# Mutating a Helical Minibinder Against an N-Acetyltransferase

A loop tyrosine, its broad aromatic ring available for packing, is the landmark of this site on an N-acetyltransferase from Acetobacteraceae. Every structure and every change in binding described here comes from computation, not measurement.

Target sequence: MFRVLTSVDDYPRITAFLSERLGVRFFPPYTCIASERNGKIECAILFNIYTGFDIHVTIAGNKFSRGLLREFGWYLFRQLEVERFTAITEKQNVVRLVERLGGKREGVIRNYFGSGRDAILMGVLKNEYRYQTHGKLAISA

Starting binder, 63 residues: MTRRELARARFLARGLGISDEEERRIAEEVYRRAEAAGLPPDSPDRAADFNRAFREHYERRRR

Here is the predicted structure of the unmutated complex.
């Protein structure tokens, strides 16, 4: 059974999933979404550093469904009303995902994850995002 | 408040782990105080008051 997780009650599971895979800790304020299949989280996205125009996203996992990506776009561009989002990652699958979402590489951040571990700075503008919600989507609580 | 100011306040409350019920209660108190103080509906102090109240609530719970 597939579900998109959006409840604050799920945040401990979602942040544990992200921390285990990325080796980082997250400090409030942040929000999260994830998708789970048969009770197991497959991918997750954490949101923080909301400036009003930009928000940072942290992504881990795989199997990013269209349903999750439409929920993600609706949350960022319709509910939070950002102009763009920023991803800072060392994971090539995340770079490829963000490019498929319509994003671009904006730079390299040297030693961001530790000595010799550079980050790739990715950005996606509102008008570049490819998984726009058109009309009504049923969003499960 | 502008739509963006409201969205930012909602992000802050949820991101600090403030429940929907607590958020509503705090927002009602902030609104009540703004009305009693005579703040105009579009005063920038309204957004600042919401953000301060959420942060103060979070800080009290940490102590």
């Amino acid at each position: 059974m597939f579900r998109v997780l959006t409840s604050v009650d799920d945040y401990p599971r979602i942040t544990a999933f992200l921390s285990e895979r990325l080796g980082v800790r997250f400090f409030p304020p942040y929000t999260c979404i994830a998708s789970e299949r048969n009770g197991k989280i497959e991918c997750a996205i954490l949101f923080n550093i909301y400036t009003g125009f930009d928000i940072h996203v942290t992504i881990a996992g795989n199997k990013f469904s269209r349903g999750l990506l439409r929920e993600f776009g609706w949350y960022l561009f319709r509910q939070l009303e950002v102009e763009r989002f920023t991803a800072i990652t060392e994971k090539q699958n995340v770079v490829r995902l963000v490019e498929r979402l319509g994003g671009k590489r904006e730079g390299v951040i040297r030693n961001y994850f530790g000595s010799g571990r550079d980050a790739i700075l990715m950005g996606v503008l509102k008008n570049e995002y490819r998984y726009q919600t058109h009309g009504k989507l049923a969003i499960s609580a | 408040m502008t739509r963006r100011e409201l969205a930012r306040a909602r992000f802050l409350a949820r991101g600090l782990g403030i429940s929907d019920e607590e958020e509503r209660r705090i927002a009602e108190e902030v609104y009540r105080r703004a009305e009693a103080a005579g703040l105009p509906p579009d005063s920038p102090d309204r957004a600042a008051d919401f953000n301060r109240a959420f942060r103060e609530h979070y800080e009290r719970r940490r102590r």

That tyrosine is the target's Y50, and the binder meets it with helix 1. Binder F11 lies in a largely nonpolar patch formed by Y50, T31, F47, I55 and L80. Toward the start of the helix, arginines face the target's acidic E81 and E83, while the far end crosses the target loop containing P28, P29 and Y30. Each trial mutates the best design so far, called the incumbent, and is judged against it.

## Trial 1: R4→K + H57→A

Binder R4 hydrogen-bonds to the target backbone at G52 and E81, rests against G52 and F53, and forms a salt bridge with E83. H57, on binder helix 3, has no lasting target contact. With R4→K + H57→A, affinity for the target will probably increase, and both mutations are carried forward.

K4 retains only the G52 hydrogen bond. Binder R8 gains a bond to the backbone of target T51, while binder G15 loses its backbone bond to target Y30. The helix may settle a little differently, but the contacts do not explain the gain, and neither mutation can take sole credit.

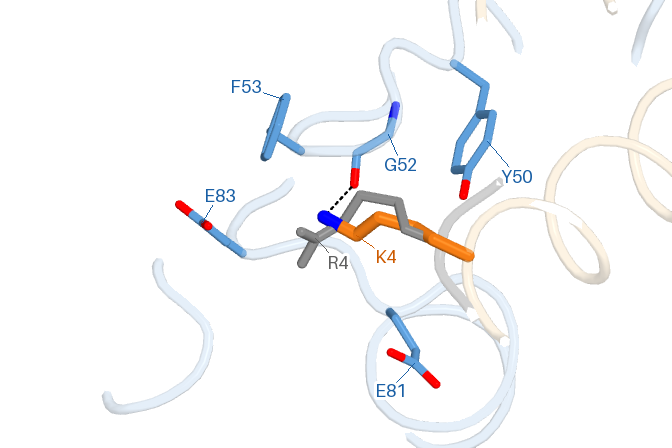
R4→K near target G52, F53, E81 and E83, with the old side chain gray, the new one orange and target residues blue. Here and below, any dashes link polar atoms that lie close in one sampled model; the text goes by what most predictions agree on, which may be fewer bonds.

## Trial 2: F11→V + R14→Q

In the incumbent, F11 nestles among target P29, T31, F47, Y50 and I55, and R14 leans on target V8. With F11→V + R14→Q, predicted binding weakens sharply, so the incumbent stays.

The variant cannot be placed reliably on the target. Valine is probably too short to fill the space the ring occupied, although losing the arginine may also matter.

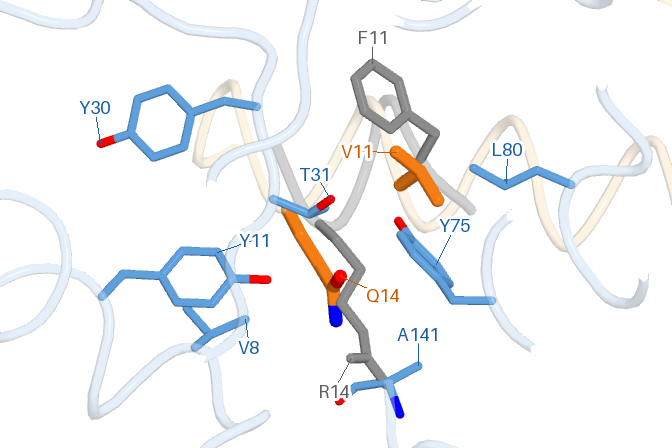
F11→V + R14→Q beside target V8, Y11, T31 and L80.

## Trial 3: A7→K + L16→H

Binder A7 touches target L80, and binder L16 lies against target P28 and P29. Following A7→K + L16→H, the binder is expected to bind much more weakly, and the pair is dropped.

No dependable complex emerges. Both mutations put more polar groups against nonpolar partners, and lysine also needs much more room than alanine, so either could be responsible.

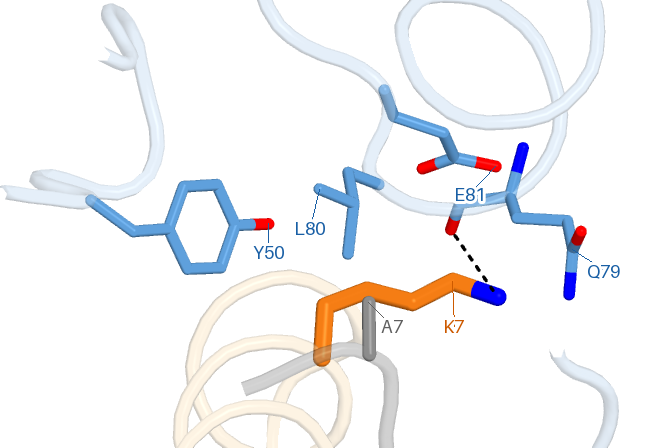
A7→K beside target Y50, Q79, L80 and E81.

## Trial 4: R3→E + F11→L

Binder R3 lies along target E81 and forms a salt bridge with it, while binder F11 occupies the patch beside target Y50. R3→E + F11→L is likely a large setback, and the incumbent stands.

The binding geometry is left uncertain. Glutamate would turn an attraction into a repulsion, and leucine, though hydrophobic, lacks phenylalanine's broad, flat face. This trial alone cannot separate those costs.

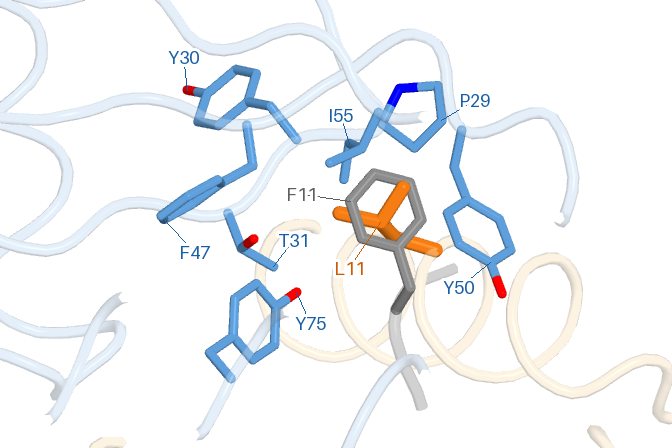
F11→L among target P29, T31, F47, Y50 and I55.

## Trial 5: K4→R + A47→V

Binder K4 hydrogen-bonds to the backbone of target G52; A47, on binder helix 3, has no regular partner on the target. Compared with the incumbent, K4→R + A47→V is predicted to reduce affinity greatly, so neither mutation is kept.

There is no trustworthy placement from which to read contacts. Valine branches close to the backbone and suits helices less well than alanine, so it might disturb the binder's own fold, but its effect is not isolated.

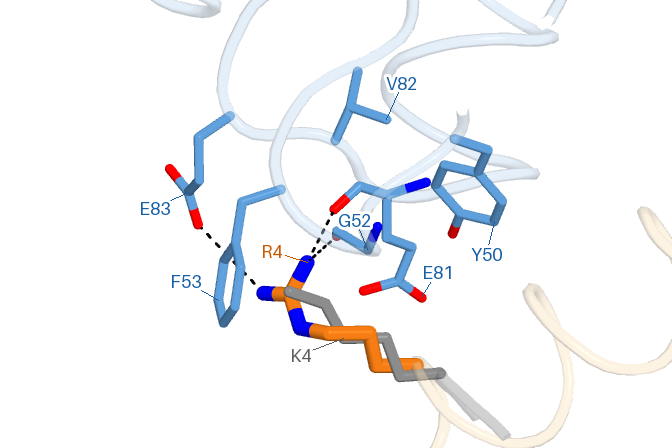
K4→R near target G52, F53, E81 and E83.

## Trial 6: K4→R + R14→K

Binder K4 bonds to the target's G52 backbone, and binder R14 contacts target V8. The K4→R + R14→K variant is modelled as a far weaker binder than the incumbent and is set aside.

R4 recovers its starting contacts, including the E83 salt bridge. K14 meets target V8, Y11 and T31 and bonds to the T6 backbone. Binder G15 regains its bond to Y30, but R8 loses target T51 and L16 loses target P28. Those losses may matter, yet they do not clearly explain so large a drop. A busier interface is not necessarily a better one.

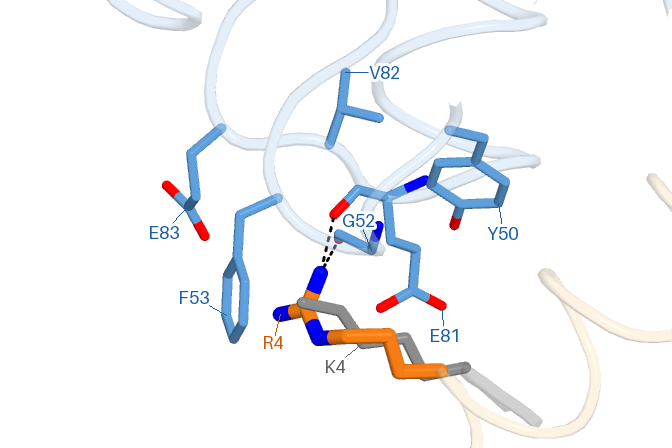
K4→R with target Y50, G52, F53, E81 and E83.

## Trial 7: K4→Y + R8→F

Binder K4 and R8 donate hydrogen bonds to the target backbone at G52 and T51, respectively, and R8 also lies against Y50. With K4→Y + R8→F, affinity will probably fall steeply, leaving the incumbent in place.

The variant finds no convincing position. Exposed loop carbonyls suit long, flexible donors, and rigid rings plausibly cannot reproduce that arrangement. Phenylalanine's side chain has no donor at all.

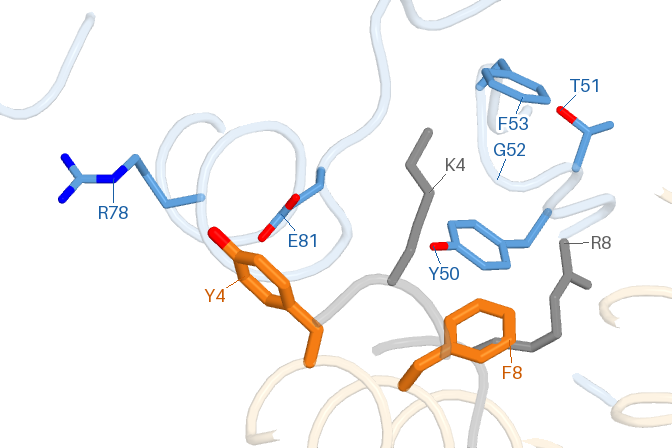
K4→Y + R8→F, laid onto the incumbent's pose, near target Y50, T51, G52 and E81.

## Trial 8: R8→Y + L16→Q

Binder R8 engages target Y50 and T51, while binder L16 covers target P28 and P29. With R8→Y + L16→Q, computed binding weakens greatly, and both mutations are discarded.

The new contacts cannot be assigned with confidence. Tyrosine can donate a hydrogen bond, but perhaps not where arginine does, and glutamine offers the proline rings less nonpolar surface than leucine.

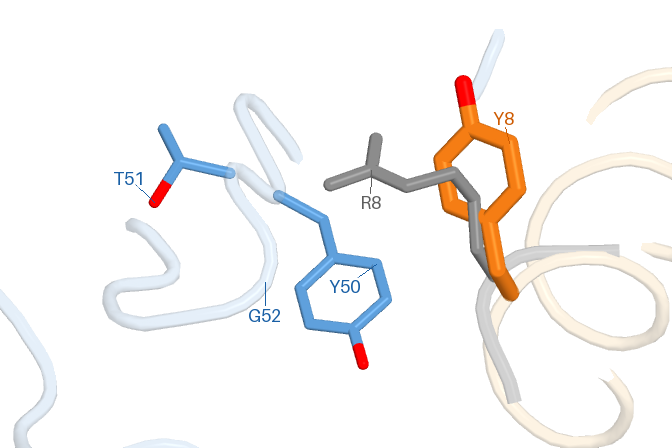
R8→Y beside target Y50, T51 and G52.

## Trial 9: R8→L + L12→Y

Binder R8 contacts target Y50 and T51; a helical turn along, L12 touches target P29. Following R8→L + L12→Y, the binder is predicted to hold the target far more weakly, so the incumbent remains.

No well-defined complex results. Leucine cannot make the side-chain bond to T51, and the larger tyrosine may shift how the helix sits. Every replacement of R8 so far has had a companion mutation, so its individual importance remains an inference.

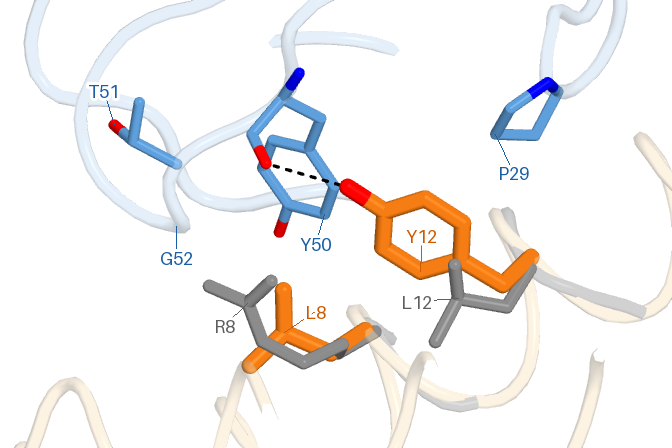
R8→L + L12→Y near target P29, Y50, T51 and G52.

## Trial 10: G15→A + Y58→F

Binder G15 just grazes the target from P28 to T31, and Y58, on binder helix 3, brushes P28. G15→A + Y58→F is likely a major step backward and is not retained.

A15 presses against target P29 and Y30, and F58 makes no persistent contact. Binder R14 picks up target T31, while L16 loses target P28. Even a methyl group may hold the helix off this loop, though removing the Y58 hydroxyl could contribute.

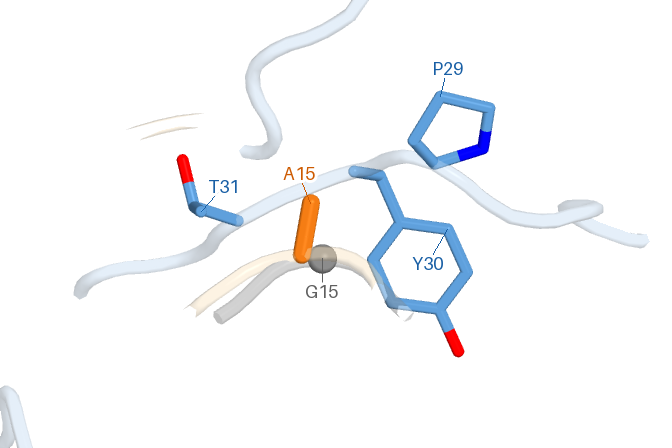
G15→A against target P29, Y30 and T31.

## Trial 11: R3→L + R14→G

Binder R3 pairs with target E81, and binder R14 rests on target V8. Relative to the incumbent, R3→L + R14→G is predicted to cut affinity severely, and the pair is dropped.

Where this variant would sit is unclear. Leucine cannot form the salt bridge, while glycine removes the side chain touching V8 and may loosen the helix.

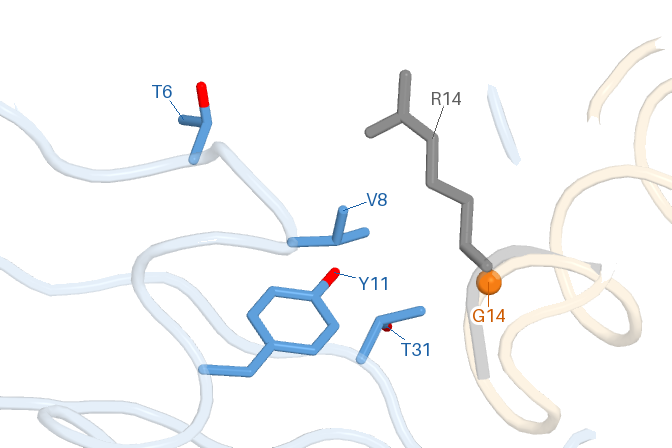
R14→G, laid onto the incumbent's pose, near target T6, V8, Y11 and T31.

## Trial 12: A7→L + G15→P

Binder A7 meets target L80, and binder G15 skims target P28 through T31. The A7→L + G15→P variant is expected to be a much weaker binder than the incumbent, which stays.

No credible bound arrangement appears. Proline lacks a backbone amide hydrogen and could distort the end of helix 1, while leucine may crowd L80.

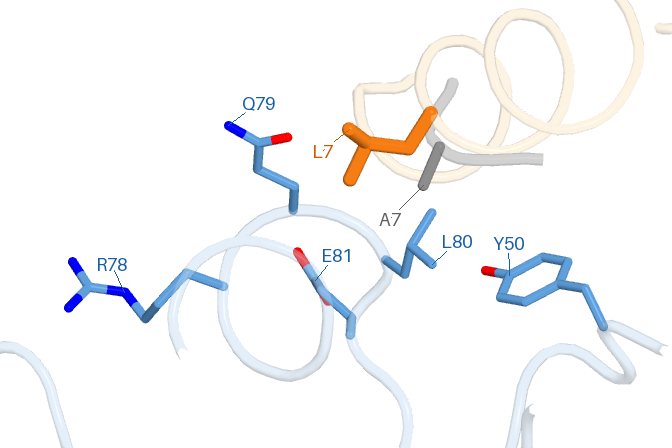
A7→L, laid onto the incumbent's pose, beside target Y50, Q79, L80 and E81.

## Trial 13: L6→R + L16→Y

Binder L6 has no consistent target contact, whereas binder L16 lies on target P28 and P29. With L6→R + L16→Y, affinity will probably rise, and this variant becomes the incumbent.

R6 also stays clear of the target, and Y16 keeps both proline contacts. Binder G15 regains its backbone bond to target Y30, and binder Y58 now settles against P28. Aromatic faces pair well with proline rings, so Y16 plausibly helps seat this end of the binder. An indirect contribution from R6 cannot be excluded.

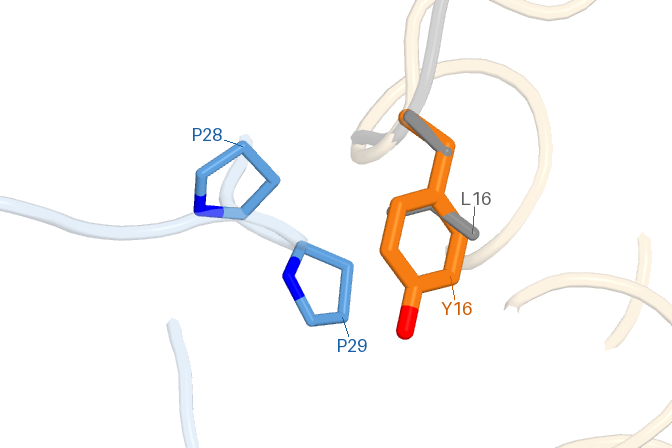
L16→Y beside target P28 and P29.

## Trial 14: L12→Y + R14→Y

In the new incumbent, L12 touches target P29 and R14 touches target V8. With L12→Y + R14→Y, modelled binding weakens markedly, so neither is adopted.

Both tyrosines keep those partners, and Y12 adds packing against target Y50 and a hydrogen bond to its backbone. However, binder K4 and R8 lose their bonds to target G52 and T51. The added bulk may buy a local contact at the cost of the helix's alignment with that loop.

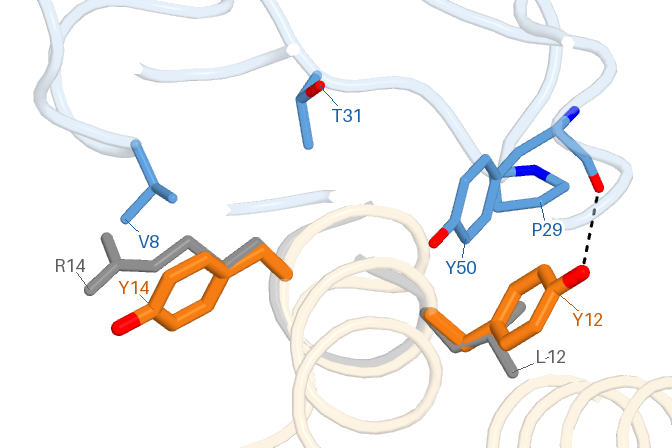
L12→Y + R14→Y near target V8, P29, T31 and Y50.

## Trial 15: A7→V + Y16→A

Binder A7 sits against target L80, and binder Y16 spans target P28 and P29. Following A7→V + Y16→A, the binder is predicted to bind far more weakly, and the incumbent is retained.

V7 still touches L80, but A16 reaches only P28. Binder F11 loses target L80 and gains Y30 and N48. Valine may nudge the phenylalanine aside, while alanine leaves the prolines less covered; either could account for the decline.

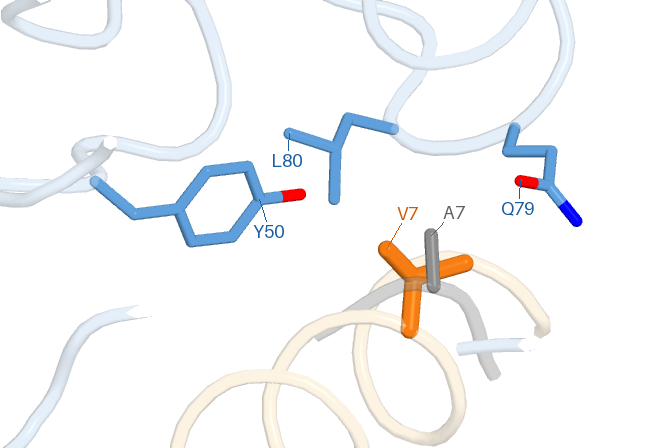
A7→V beside target Y50, Q79 and L80.

## Trial 16: K4→R + D45→E

In this incumbent, K4 bonds to the target backbone at both G52 and E81. D45, on binder helix 3, lacks a stable target contact. K4→R + D45→E is likely a wash, so the incumbent keeps its place.

R4 holds the G52 bond and trades the E81 bond for packing against G52 and F53, while E45 stays off the interface. Either basic residue seems workable here, which casts suspicion on the companion mutations in trials 5 and 6, although the background has since changed.

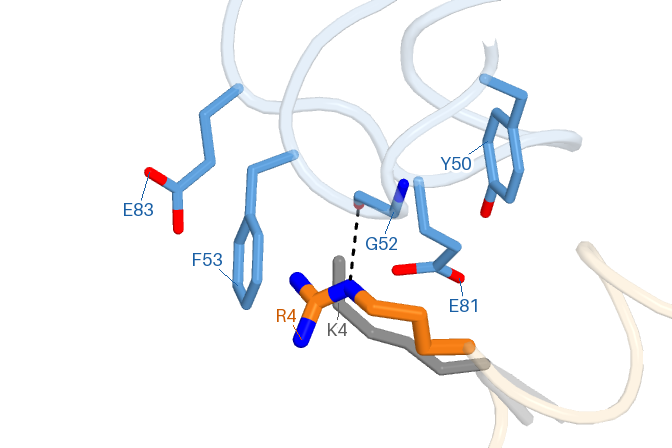
K4→R alongside target G52, F53, E81 and E83.

## Trial 17: R3→E + K4→R

Binder R3 forms its salt bridge with target E81, and binder K4 bonds to the G52 and E81 backbones. Compared with the incumbent, R3→E + K4→R is predicted to roughly preserve affinity, and the incumbent is unchanged.

E3 now puts like charge near E81. R4 keeps both backbone bonds and adds contact with target G52 and F53, while binder G15 loses its bond to Y30. The salt bridge may be worth little in water, or R4 may compensate. This points toward F11→L as the costlier mutation in trial 4, without proving it.

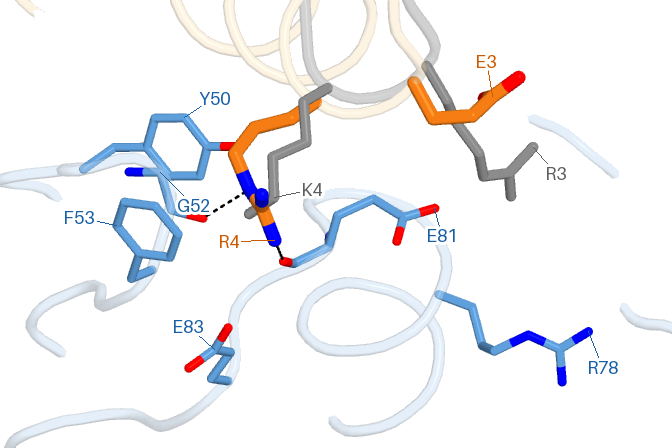
R3→E + K4→R near target G52, F53, R78, E81 and E83.

## The final design

The best design is that of trial 13, carrying R4→K + L6→R + L16→Y + H57→A. It is predicted to bind far better than the start, and its interface is modelled with confidence.

Final sequence: MTRKERARARFLARGYGISDEEERRIAEEVYRRAEAAGLPPDSPDRAADFNRAFREAYERRRR

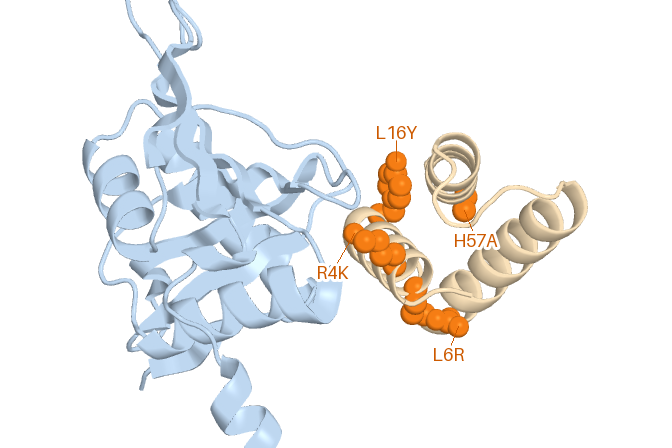
The whole final complex, with the target pale blue, the binder pale orange and side chains that differ from the start as orange spheres.

## What this target wants from a binder

The predictions favor a helix with phenylalanine at position 11, set among target P29, T31, F47, Y50, I55 and L80. Around it, they favor a small alanine at 7 against target L80, leucine at 12 against P29 and arginine at 14 against V8. At the target's proline loop, binder glycine 15 allows a close backbone approach to Y30, tyrosine 16 covers P28 and P29, and tyrosine 58 adds contact with P28.

The target backbone at T51, G52 and E81 appears to suit flexible donors: arginine at binder position 8, and lysine or arginine at 4. The charge at binder position 3 looks more negotiable.

The predictions disfavor shrinking binder positions 11 or 16, enlarging 7, 12 or 15, putting histidine or glutamine at 16, and replacing the arginines at 8 or 14. Because all mutations come in pairs, these preferences are inferences. Together they suggest keeping the helix seated on both the proline loop and the Y50 loop, and judging each new contact by what it displaces.